The binder covered a largely helical surface near the C-terminus of its target, a stress-response A/B barrel domain-containing protein from Actinomycetes, and reached onto the loop that follows. All structures and binding effects described here were predicted by computation, and none was measured.

The target sequence was: MIYHVTRLTVRPDAPADKVEEALESMRNQGRVIPSVISFIVGPDIGGEYQWGATYVIEDLDGYWEYLKHPAHRHTDEIGLPLVDKFVSFDVTDDEDPEIATKIAALHQRRYQEDPALAQLVSDLASYSGSSAPGPRGN

The starting design, a 66-residue minibinder, was: LEFSEERSLEVFLRALKLDSEEAYRAAIAYFEDLLERVPLEEIQRHQTENRLNMSRGFFAAWQAAQ

A model of the two together, with the target as the first chain:
Amino acid sequence: MIYHVTRLTVRPDAPADKVEEALESMRNQGRVIPSVISFIVGPDIGGEYQWGATYVIEDLDGYWEYLKHPAHRHTDEIGLPLVDKFVSFDVTDDEDPEIATKIAALHQRRYQEDPALAQLVSDLASYSGSSAPGPRGN
Amino acid sequence: LEFSEERSLEVFLRALKLDSEEAYRAAIAYFEDLLERVPLEEIQRHQTENRLNMSRGFFAAWQAAQ
Repeated sequence: MIYHVTRLTVRPDAPADKVEEALESMRNQGRVIPSVISFIVGPDIGGEYQWGATYVIEDLDGYWEYLKHPAHRHTDEIGLPLVDKFVSFDVTDDEDPEIATKIAALHQRRYQEDPALAQLVSDLASYSGSSAPGPRGN
Repeated sequence: LEFSEERSLEVFLRALKLDSEEAYRAAIAYFEDLLERVPLEEIQRHQTENRLNMSRGFFAAWQAAQ
């Protein structure tokens, strides 16, 4: 199992109706993406972020379906311009010693196939985690 | 050497498209030079740091696939 986690804070000038639209899009991708077994979207409690989401995915094949799904791309298109701080990371009980490298390779492949998305992510004021592949991918 | 958003974006996206050792090393060096040698504004610094981190990650993933 791979638990894909995102946490975010929106810009102070983000219109409230656009923020709600983006949060609903985050819920919709959890509803319509077949490889998402379960999900939550809601307030982030006890940290420096406003909102959080967790998407439960079985394996790397499901993870790739999630990454490439149009519902996910729509959330990124309408949501990323509203974001001030963003972190994404994975928690997994998968025993593959290469799991972190393979997840990073999937994110890299997604950016190679969608350079406009790569630009959107690179424009974030603060970004870290598995969707921002540093020297170790995350 | 000076900051240009058009050039910075071009360097970043071109390395990703070429997906080669030479292209990634050139992009990483370019962003490292910007951070070291150019008096970047705060927004420019954050963006350059993001592109550097992403380019390093792309290079690491490329290396692992060889």

Below, residues numbered above 100 belong to the target and all others to the binder. From helix 1, L9 lay against Q119, F12 against A118 and S122, L13 against P115, and L16 against Y111 and Q112. From helix 3, M54 and F58 converged on Y111, while Q47, N50 and R51 made polar contacts along S122 to L124. Each mutant was compared with the parent sequence, meaning the best design at that point.

The replacement D19→N left the ranking essentially unchanged. In the loop after helix 1, aspartate had hydrogen-bonded to Q112, and asparagine bonded to both Q108 and Q112. Glutamines can pair with a carboxylate or an amide, which may explain the tolerance. The replacement was not kept.

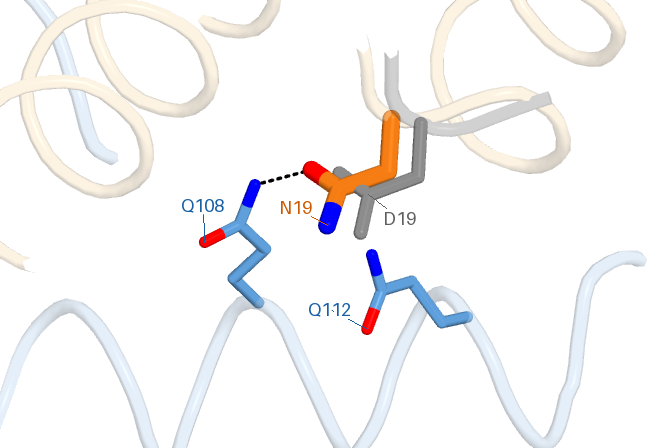
D19→N beside Q108 and Q112, with the old side chain in gray, the new one in orange and target residues in blue. The close-ups each come from a single predicted structure, whose polar contacts are dashed; a bond that most other predictions lack is treated as absent in the text.

Y24→S/R51→L/N53→R/M54→I was predicted to diminish binding greatly. In the parent sequence, Y24 of helix 2 hydrogen-bonded to Q108, R51 formed a salt bridge with D123, and M54 rested on Y111, V121 and S122. The mutant could not be placed reliably on the target. Disturbing these contacts together was a plausible cause, but no single replacement could be blamed.

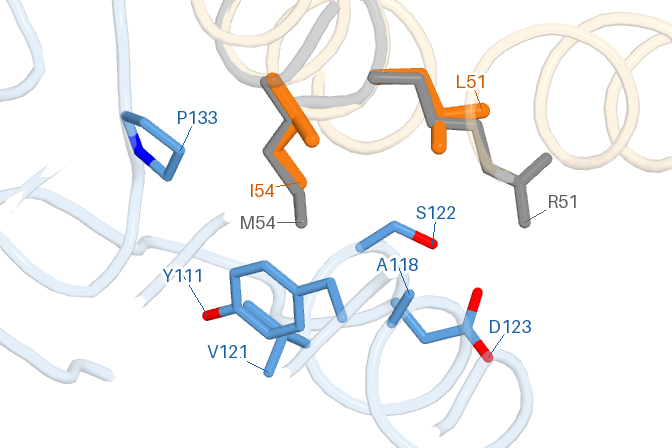
M54→I and R51→L superimposed on the parent pose, near target Y111, V121, S122 and D123.

The mutant F12→A/L16→I/Q47→H/N53→H ranked far worse, and its position on the target was also uncertain. Alanine removed the ring that had covered A118 and S122, isoleucine altered the shape facing Y111, and histidine replaced a hydrogen-bonding partner of D123. The fit of helices 1 and 3 may both have suffered.

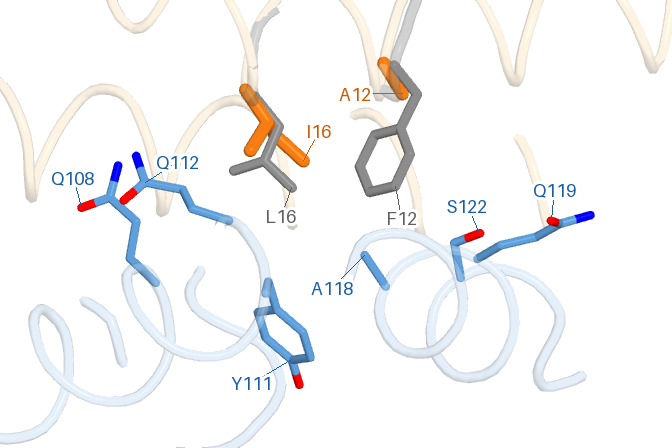
L16→I and F12→A overlaid on the parent pose, with target Y111, Q112, A118 and S122.

For E6→D/H46→R/R51→F/A60→E, the predicted effect was negative. R46 reached further than histidine, touching L124 and A125 and bonding to the backbone of D123. F51 stayed against S122 but could supply neither arginine's hydrogen bond nor its salt bridge, and positions 6 and 60 made no lasting contact. The binder shifted, bringing F12 to Y111 and L16 to Q108 while parting L9 from Q119, F12 from S122 and D19 from Q112. The gains apparently did not cover the losses.

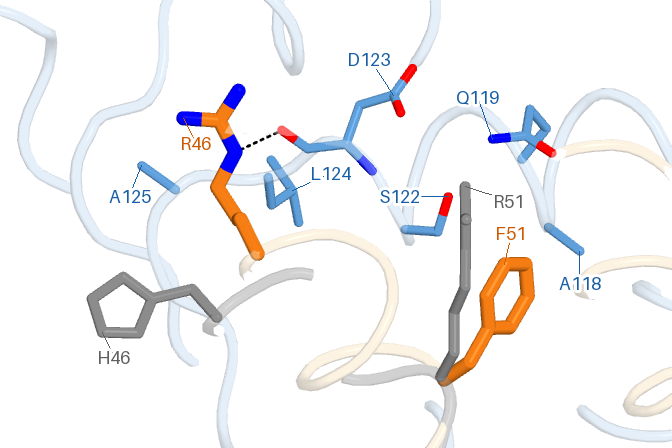
R51→F and H46→R alongside target S122, D123, L124 and A125.

N53→S had a neutral predicted effect and was not retained. This helix 3 residue only grazed the target loop around P133 and G134, whether as asparagine or serine, so there was probably little to lose by shortening it.

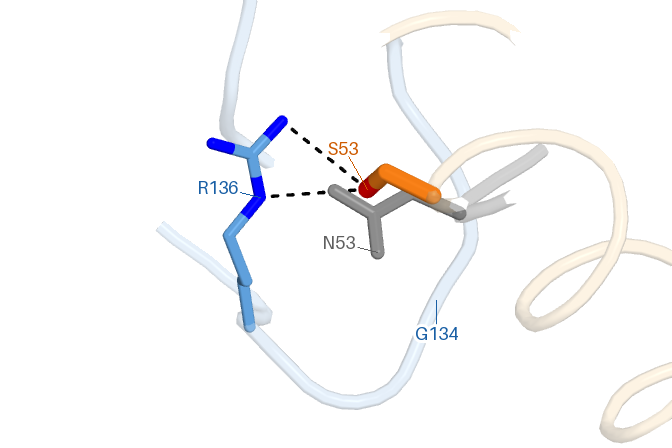
N53→S with target G134 and R136.

Y24→Q/N53→Y/A61→T/W62→E ranked worse than the parent sequence. Y53 bonded to the backbone of G129 and lay against A132 and P133, while T61 settled onto A105 and Q108. However, the hydrogen bond from Y24 to Q108 vanished, as did the faint contact of W62 with Q108 and the packing of L13 against P115. These established contacts may have mattered more than the new ones.

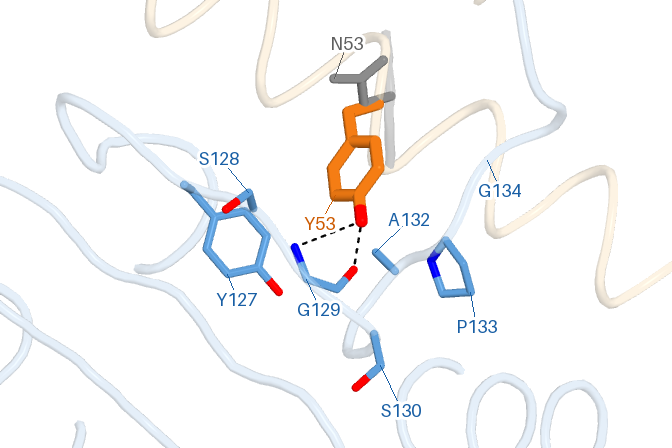
N53→Y beside target residues including G129, A132 and P133.

With L16→V, predicted binding diminished sharply. Valine still touched Y111 and Q112, but elsewhere Y24 lost its hydrogen bond to Q108. Being shorter, branched next to the backbone and less favorable in a helix, valine may have fitted poorly even though it kept leucine's neighbors.

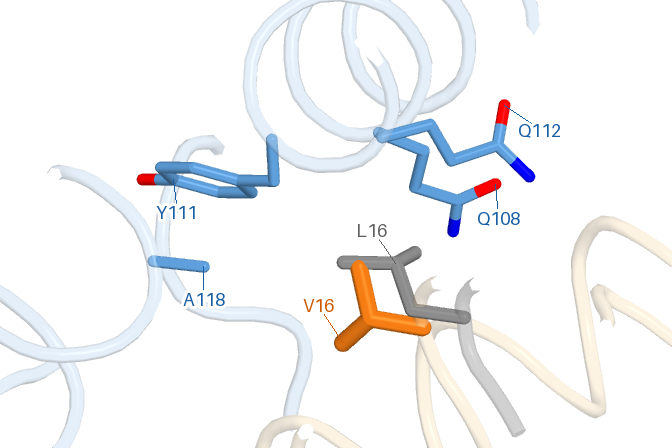
L16→V facing target Q108, Y111 and Q112.

M54→F ranked far worse. The ring kept methionine's contacts with Y111 and V121 but exchanged S122 for Y127 and P133. L13 also left P115, and R51 no longer packed against S122, suggesting that a rigid ring in this central position unsettled its surroundings.

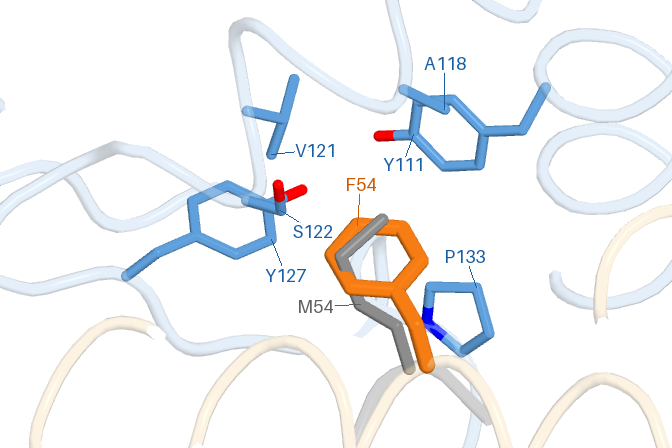
M54→F among target Y111, V121, S122, Y127 and P133.

At the same position, M54→A had a strongly negative predicted effect. Alanine lost Y111, V121 and S122, and instead met P133 through packing and a hydrogen bond between backbones. Taken with phenylalanine, this suggested that the site needed a nonpolar side chain both long enough to fill it and flexible enough to fit.

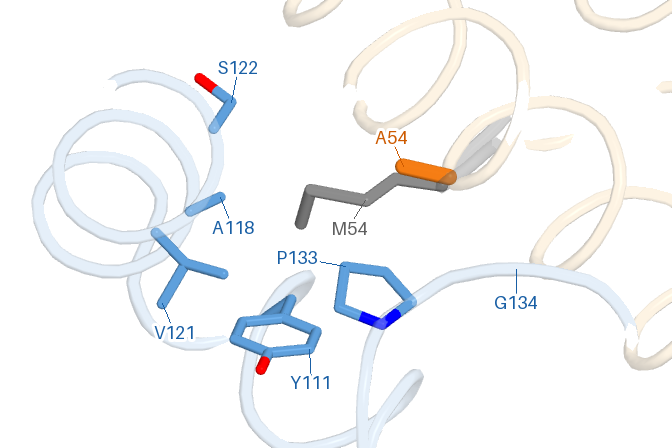
M54→A with target Y111, V121, S122 and P133.

A61→V was predicted to boost binding. Near the end of helix 3, alanine had scarcely reached A105 and Q108, whereas valine pressed against both and against A104. The added nonpolar surface appeared to outweigh the loss of the R56 contact with P135 and of the hydrogen bond from the F58 backbone to Q108. This mutant became the parent sequence.

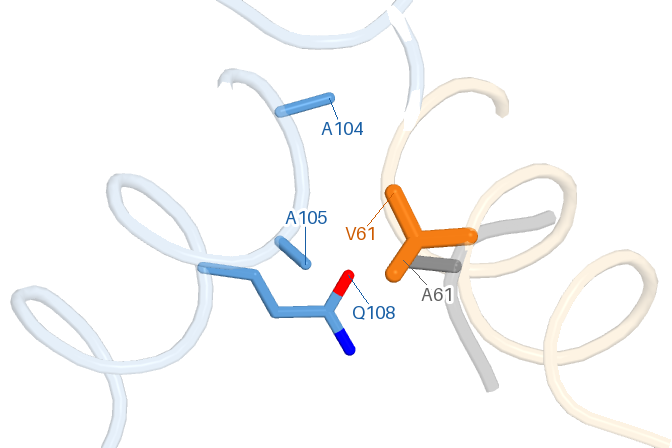
A61→V opposite target A104, A105 and Q108.

H46→K ranked better and was carried forward too. Histidine and lysine both rested on A125 from helix 3. Nearby, Q47 now lay against D123 and bonded to its backbone instead of its side chain, while N50 stopped packing against S122. These small rearrangements did not clearly explain the gain.

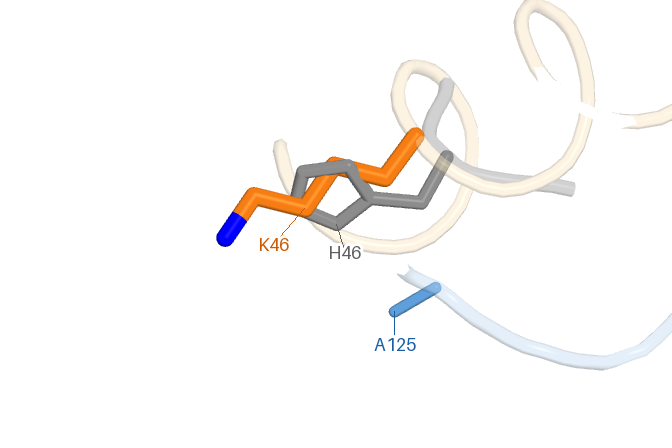
H46→K next to target A125.

The predicted effect of L13→E was strongly negative. Leucine had covered P115, but glutamate only brushed P115 and Q119, and D19 lost a hydrogen bond to Q108. The nonpolar proline ring offers a carboxylate nothing in return for shedding water, which probably made the charge unsuitable here.

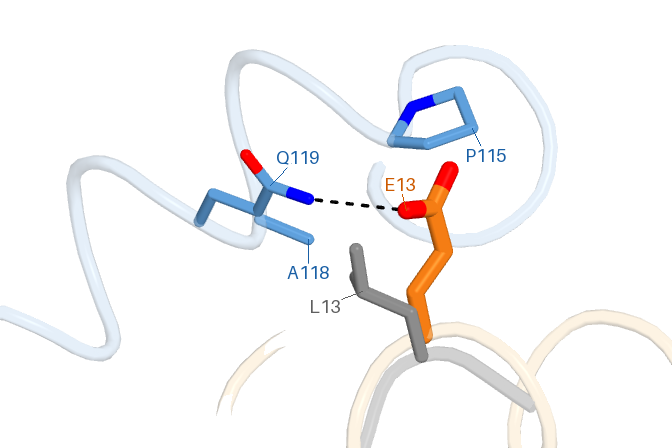
L13→E near target P115, A118 and Q119.

L9→R/L16→K/V61→N/A64→Q ranked far worse and gave no trustworthy model of the complex. Charged or polar groups replaced the nonpolar side chains that had met Q119, Y111 and the patch around A105, while A64 had only skimmed T101. Lost hydrophobic packing was a likely cause, although the individual contributions were unresolved.

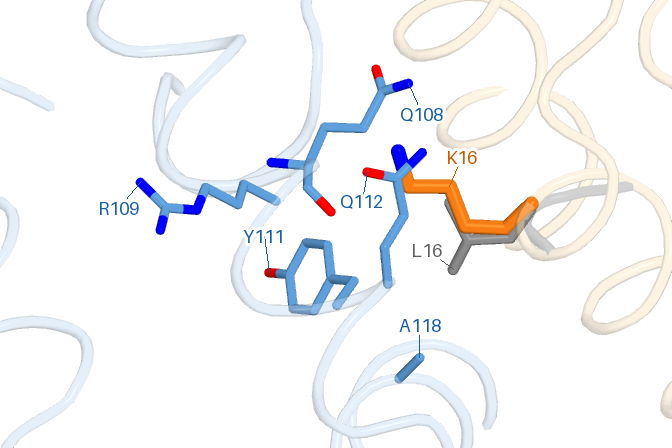
L16→K mapped onto the parent pose, with target Q108, R109, Y111 and Q112.

F58→L was predicted to diminish binding. Leucine kept the contact with Q108 but touched Q112 in place of Y111, and Q47 lost its bond to the D123 backbone. A broad aromatic ring seemed a better partner for the target tyrosine than a smaller aliphatic group.

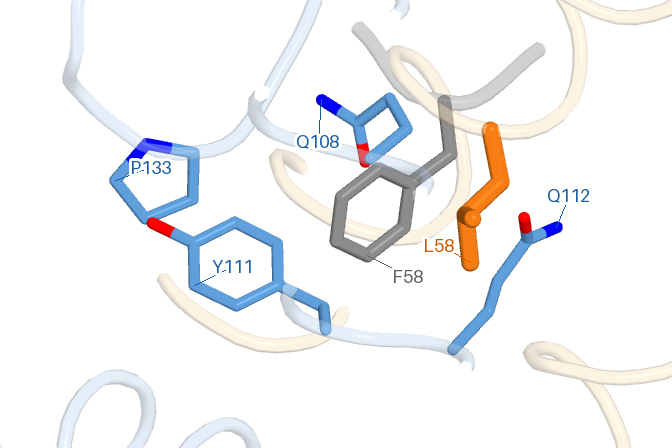
F58→L beside target Q108, Y111 and Q112.

The mutant L18→E ranked level with the parent sequence and was not adopted. Neither side chain at this helix 1 position engaged the target steadily, which probably explained why glutamate was tolerated here but not at position 13.

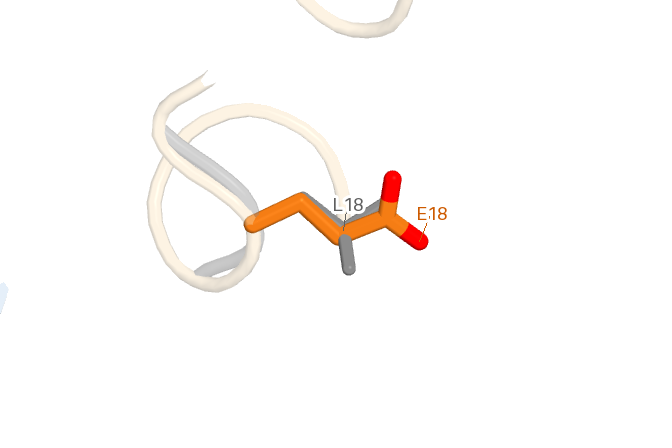
L18→E, with no target residue near enough to be drawn.

For F12→I/I28→S/R51→L/F58→Y, the predicted effect was strongly negative, and no dependable binding arrangement emerged. The mutant gave up the ring over A118 and S122 and the charge paired with D123, and added a hydroxyl to the ring that had faced Y111. I28 in helix 2 had made no stable target contact, so any effect of serine there was presumably indirect.

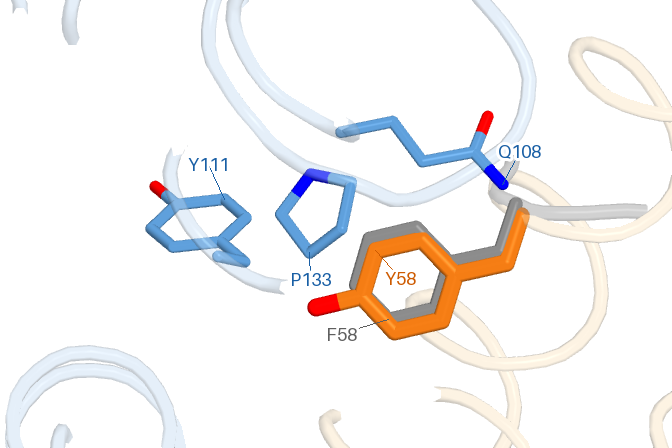
F58→Y superimposed on the parent pose, near target Q108, Y111 and P133.

E5→K/D19→N/A29→R/I43→L was predicted to boost binding, and all four replacements were kept. In helix 1, E5 had held a negative charge close to D123, and lysine turned that repulsion into a salt bridge. N19 merely brushed Q108 and Q112, to which aspartate had bonded, while the F58 backbone regained its bond to Q108. Position 29 stayed off the interface and position 43 at its edge by A125. The charge reversal was the most plausible contributor, given that D19→N had earlier been neutral, but it was never tested alone.

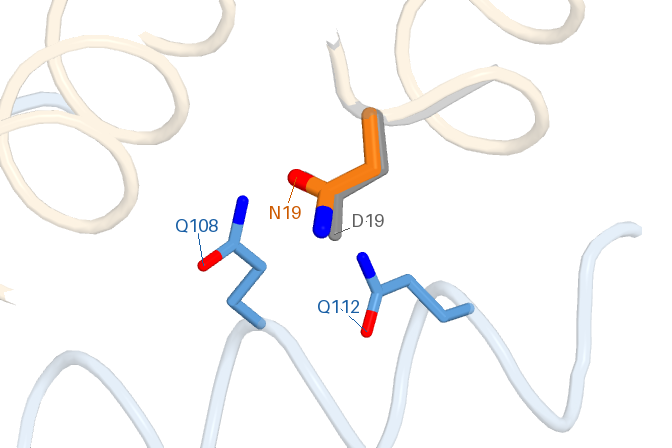
D19→N with target Q108 and Q112.

K5→A/K46→I/Q47→R/V61→Q ranked far worse than this new parent sequence. Alanine removed the salt bridge from position 5 to D123, although R47 formed its own in place of glutamine's bond to the backbone. I46 and Q61 kept their predecessors' neighbors. Elsewhere, N19 bonded to Q112 and N50 traded its bond to the V121 backbone for packing against S122, while M54 left Y111 for A118. That central disturbance may have cost more than the new contacts returned.

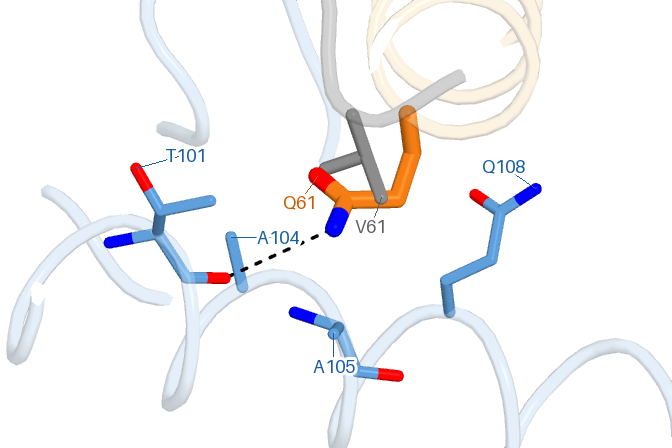
V61→Q opposite target T101, A104, A105 and Q108.

The best design overall therefore carried E5→K/D19→N/A29→R/I43→L/H46→K/A61→V. It ranked far better than the starting design, and its interface was predicted with confidence.

Its sequence was: LEFSKERSLEVFLRALKLNSEEAYRAAIRYFEDLLERVPLEELQRKQTENRLNMSRGFFAVWQAAQ

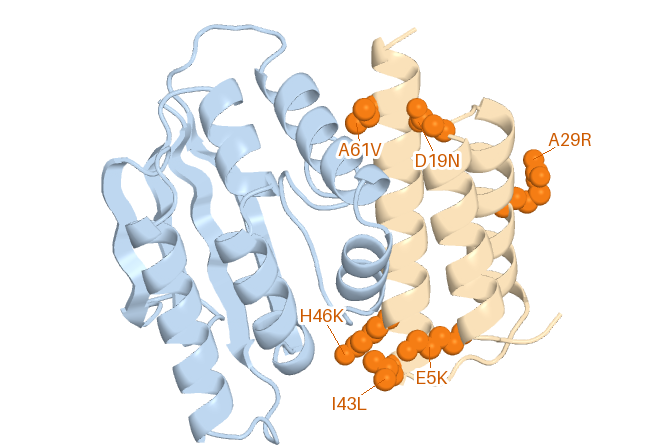
The final complex, with the target in pale blue, the binder in pale orange and side chains that differ from the start as orange spheres.

Against this target, the predictions favored a closely fitted hydrophobic center: leucine at binder position 16, flexible methionine at 54 and phenylalanine at 58 around target Y111, with leucine at 13 over P115. Toward the edges, they preferred valine to alanine at 61, against A104, A105 and Q108, and lysine to histidine at 46, beside A125. Evidence from combined replacements, and hence less certain, supported F12 over A118 and S122, Y24 bonding to Q108, and the positive K5 and R51 with the polar Q47 around D123. N50 bonded to the neighboring target backbone but was never varied. The predictions disfavored shrinking the central side chains, placing a rigid ring at 54 or setting a negative charge against P115, and new contacts at the rim did not compensate when established ones were lost.